Side-chain chemistry of a nanobody interface with a helical DUF465 protein

A helical surface that mixes charged, polar and aliphatic side chains poses a problem of matching: a binder must cover greasy patches without stripping water from charges it cannot pair. The surface considered here belongs to a DUF465 domain-containing protein from Candidatus Manganitrophaceae bacterium, and the binder is a 120-residue nanobody. All structures and changes in binding are computed predictions, with no laboratory measurement behind them.

Target sequence: MMTQDSNASTILREKNYRFRSLEASHLQLEETLEGFARRELLSPKEEIQKKTVQKEKLAAKDMMEEMLRRYQDTGEVNFK

Starting nanobody: QVQLQESGGGLVQPGGSLRLSCAASGLTSFVYDASWYRQAPGKERELVATTDPADSEKQYADSVKGRFTISRDNAKNTVSLQMNSLKPEDTAVYYCNLESVLYGPDENYWGQGTQVTVSS

Residues are numbered sequentially along each chain, without an antibody numbering scheme. Every substitution is made in the nanobody and compared with the template, the best design up to that point.

The CDR1 substitution F30→L weakens predicted binding. F30 lies against target Q49, T52 and V53, with a backbone hydrogen bond to E56, whereas the leucine variant yields no reliable model of the complex. The broad aromatic ring may provide coverage that leucine cannot.

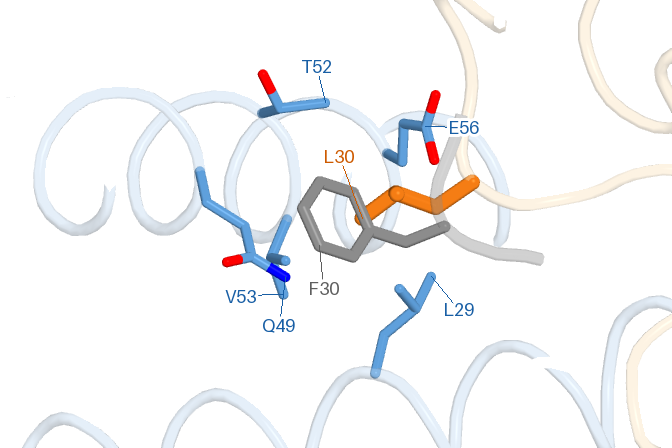
F30→L beside target L29, Q49, T52, V53 and E56, with the old side chain gray, the new one orange and target residues blue. Only one of the repeated predictions is pictured each time, with dashes for its possible hydrogen bonds; the text goes by what most predictions agree on, which may be fewer bonds.

With V101→P in CDR3, predicted binding is stronger. Proline keeps valine's backbone hydrogen bond to target R18, though not its packing against S21 and L22. Elsewhere, nanobody D33 gains contact with target Y17, and nanobody L102 with target A59. The ring plausibly stiffens the loop in a useful shape. This variant becomes the template.

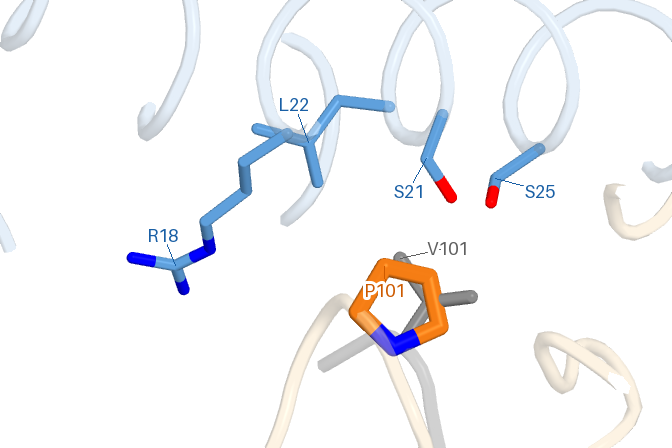
V101→P with target R18, S21, L22 and S25.

D52→N, in CDR2, comes out behind in the prediction. The side chain moves from target A24 to S21. Nanobody Q59 reaches target Y17, but nanobody D33 loses its hydrogen bond and packing there, and nanobody V31 leaves target Q28. Neutralizing the carboxylate appears to unsettle neighbouring contacts.

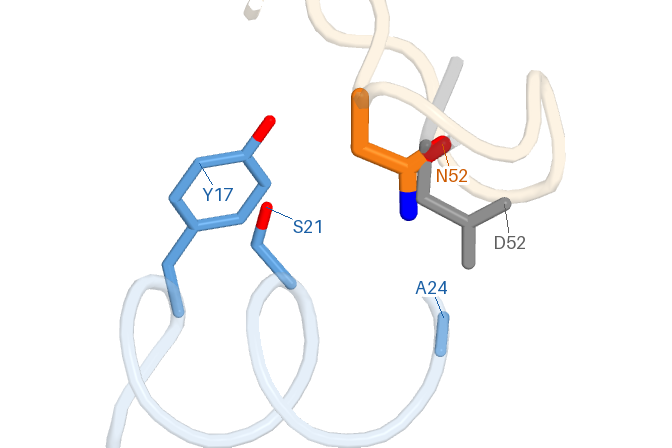
D52→N with target Y17, S21 and A24.

Predicted binding falls with S29→R in CDR1. Serine's hydrogen bond to target E56 gives way to packing and a salt bridge, but nanobody F30 comes away from target Q49, T52 and V53. The ion pair seemingly fails to repay that lost packing.

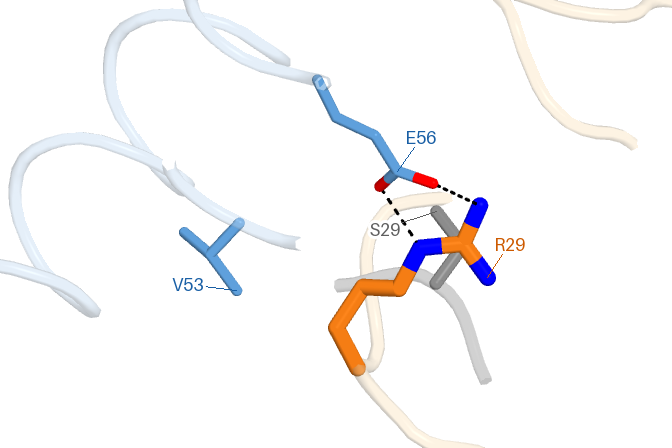
S29→R with target V53 and E56, the old binder superposed on the new pose.

E57→D in CDR2 leaves predicted binding essentially unchanged. The shorter acid gives up packing against target Y17 and R20 but retains the salt bridge to R20, suggesting that charge matters more here than length. The template keeps glutamate.

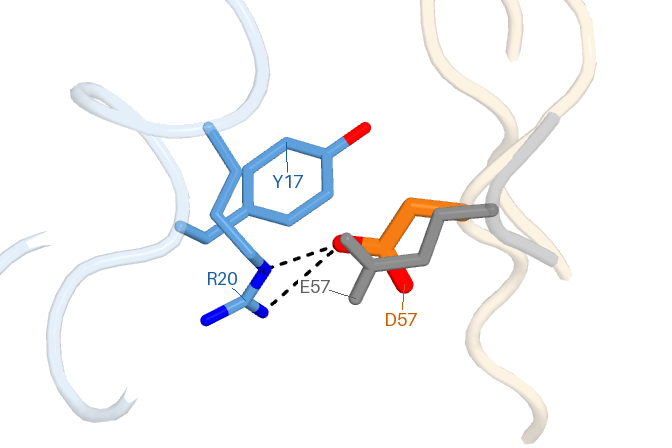
E57→D with target Y17 and R20.

For V31→K in CDR1, predicted binding is much weaker. Valine nestles against target S25, Q28 and L29, while lysine only grazes E56. Nanobody S29 and F30 also lose contacts, which new ones to target Y17 do not offset. A long, charged chain probably cannot occupy this compact, partly nonpolar seat.

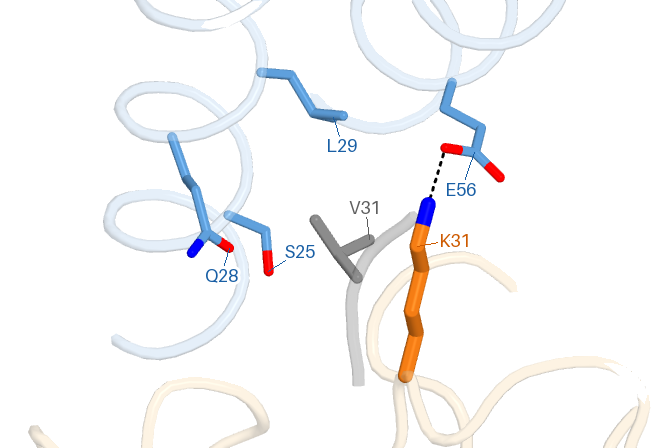
V31→K with target S25, Q28, L29 and E56.

T51→R, in CDR2, makes no appreciable difference to the prediction and is not kept. Both residues merely brush target Y17. Small gains by nanobody Q59 and P101 accompany the loss of nanobody L102's contacts with target A59 and M63, and these may cancel.

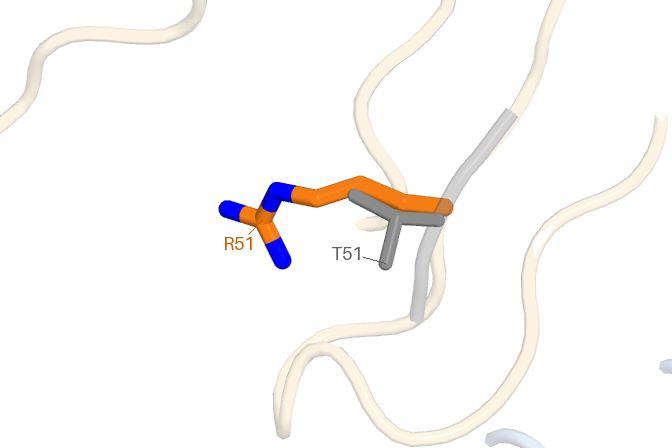
T51→R, with no target residue near enough to be shown.

L102→I in CDR3 comes out ahead in the prediction. Like leucine, isoleucine rests on target E56, A59 and A60, but it exchanges M63 for L22 and adds a backbone hydrogen bond to R18. Nanobody P101 also meets target L22, and nanobody Q59 meets target Y17. Branching nearer the backbone seems to seat the loop better between the helical segments. I102 joins P101 in the template.

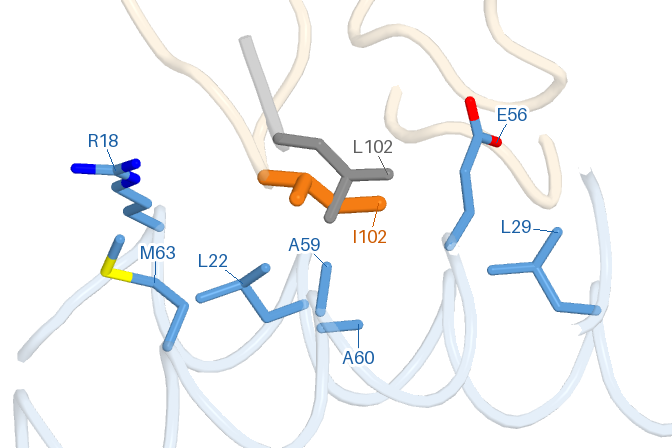
L102→I with target R18, L22, L29, E56, A59, A60 and M63.

D33→P in CDR1 sharply weakens predicted binding. Aspartate hydrogen-bonds to target Y17 and S21, whereas proline simply leans on S21. Nanobody T28 and V31 pick up contacts, but F30 loses its packing, so the ring may distort the loop as well as removing polar bonds.

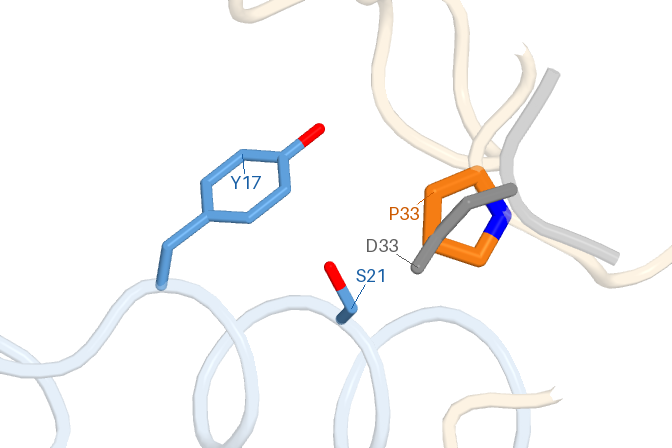
D33→P with target Y17 and S21.

D33→Y, at the same position, finishes far behind in the prediction. Tyrosine covers target Y17 and S21 without reproducing either hydrogen bond, and nanobody I102 loses its bond to target R18. Both replacements suggest that these two target hydroxyls favor a short hydrogen-bond acceptor.

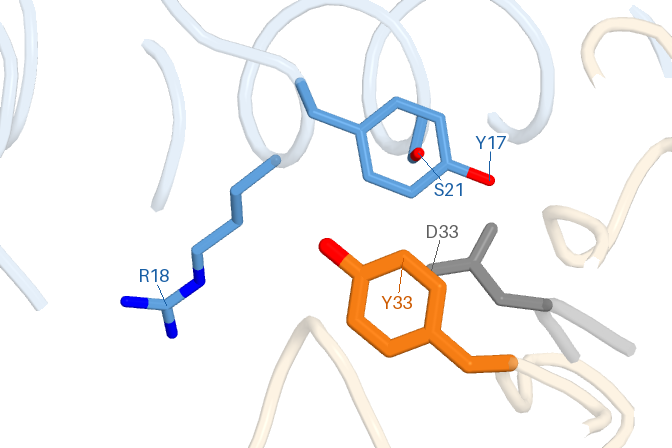
D33→Y with target Y17, R18 and S21.

With G104→E in CDR3, predicted binding drops steeply. Glycine sits at the margin of target R18, yet glutamate finds no stable partner. Nanobody D33 detaches from target Y17, and nanobody P101 from target S21, as other residues move in. The loop may need glycine's small size or backbone freedom.

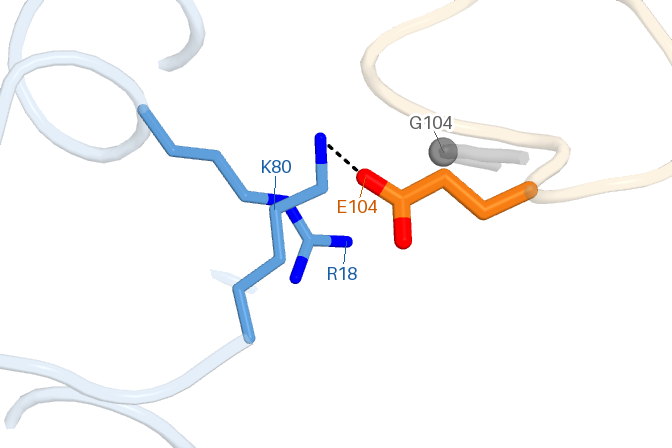
G104→E with target R18 and K80.

The CDR3 variant I102→H gives much weaker predicted binding. Isoleucine's contacts with target R18, L22, E56, A59 and A60 have no counterpart to inspect, because the complex cannot be modelled with confidence. A flat, polar ring presumably suits this largely aliphatic patch poorly.

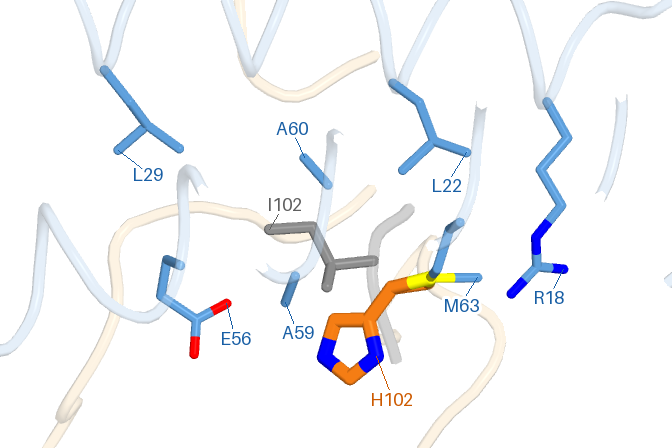
I102→H with target R18, L22, L29, E56, A59, A60 and M63.

I102→E comes out far behind in the prediction, again without a dependable structure. In isoleucine's place, a carboxylate would be buried close to target E56. Together, the four residues examined here point to a preference for a branched hydrocarbon.

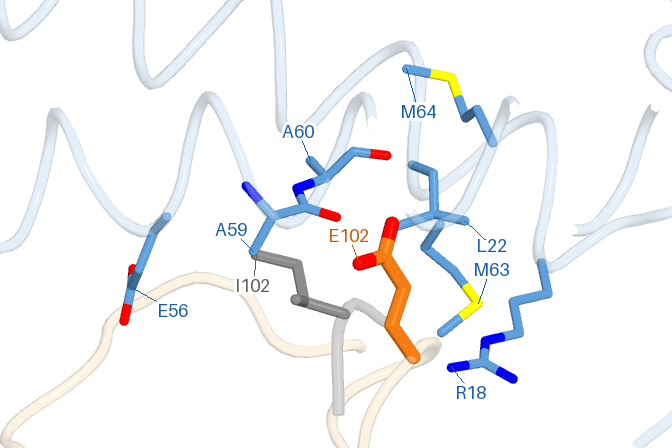
I102→E superposed on the earlier design's pose, with target R18, L22, E56, A59, A60, M63 and M64.

T28→M in CDR1 makes predicted binding much weaker. Threonine only skims target T52 and E56. Methionine lies against target E56 and A59, but the nanobody adopts a different pose, so this added contact probably comes at the expense of the original fit.

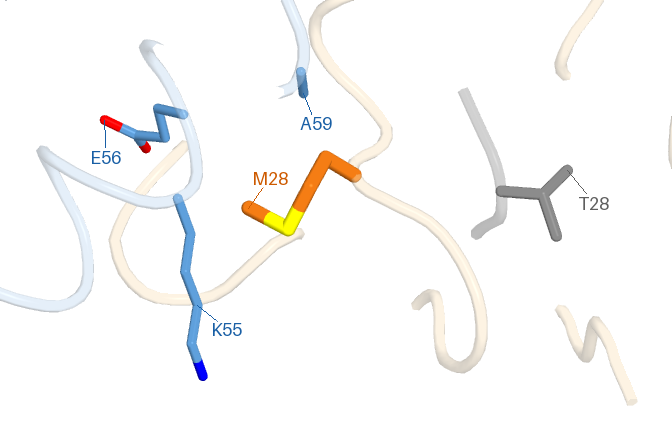
T28→M with target K55, E56 and A59, the old binder superposed on the new pose.

Predicted binding is weaker for D52→S in CDR2. In this template aspartate has only glancing contact with target Y17, S21 and A24. Serine adds a backbone hydrogen bond to Y17 and packs against S21, which nanobody P101 leaves. The contacts do not readily explain the result, although both serine and asparagine remove a negative charge.

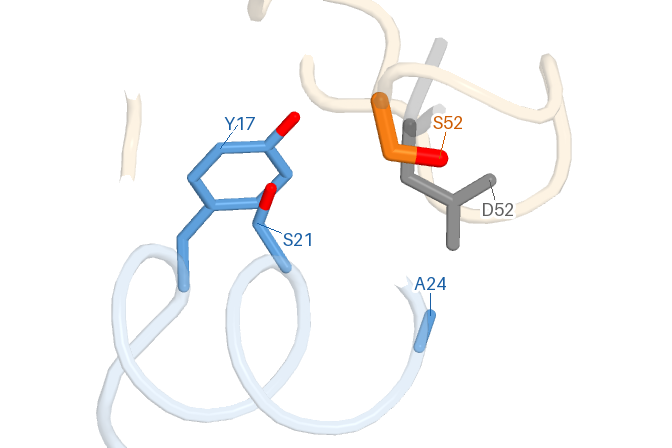
D52→S with target Y17, S21 and A24.

A54→R in CDR2 strengthens predicted binding. Alanine scarcely reaches target A24 and Q28. Arginine lies along target A24 and L27, hydrogen-bonds to Q28 and forms a salt bridge with E31. Its hydrocarbon stem and charged tip appear to match successive parts of the helix, and the substitution is kept.

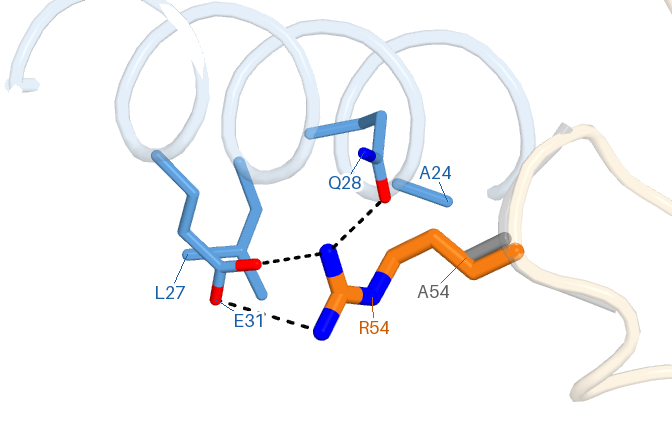
A54→R with target A24, L27, Q28 and E31.

The best design carries A54→R/V101→P/L102→I. Its predicted binding is far stronger than that of the starting nanobody, and its interface is modelled with confidence.

Final nanobody: QVQLQESGGGLVQPGGSLRLSCAASGLTSFVYDASWYRQAPGKERELVATTDPRDSEKQYADSVKGRFTISRDNAKNTVSLQMNSLKPEDTAVYYCNLESPIYGPDENYWGQGTQVTVSS

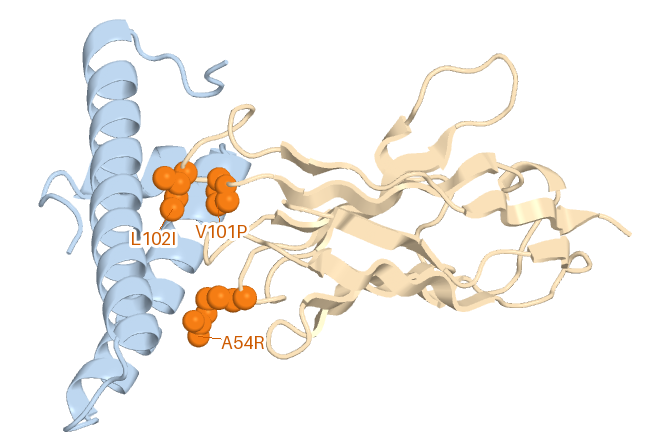
The final complex, with the target pale blue, the nanobody pale orange and side chains that differ from the start as orange spheres.

Against this target, the predictions favor a nonpolar centre with well-placed polar partners around it. In CDR1, they favor aromatic F30 on target Q49, T52 and V53, compact V31 on target S25, Q28 and L29, and small S29 bonding to target E56. In CDR3, they favor rigid P101 and branched, aliphatic I102, whose backbones engage target R18 while the isoleucine side chain spans target L22, E56, A59 and A60. The polar partners are D33 for target Y17 and S21, either acid at nanobody position 57 for target R20, and long, basic R54 for target Q28 and E31.

The predictions disfavor lysine at nanobody position 31, polar or charged side chains at 102, and the larger residues tried at 28 and 29. They also favor retaining nanobody D52 and G104 despite their slight direct contact. A new contact or salt bridge appears worthwhile only when the existing packing and hydrogen bonds largely survive it.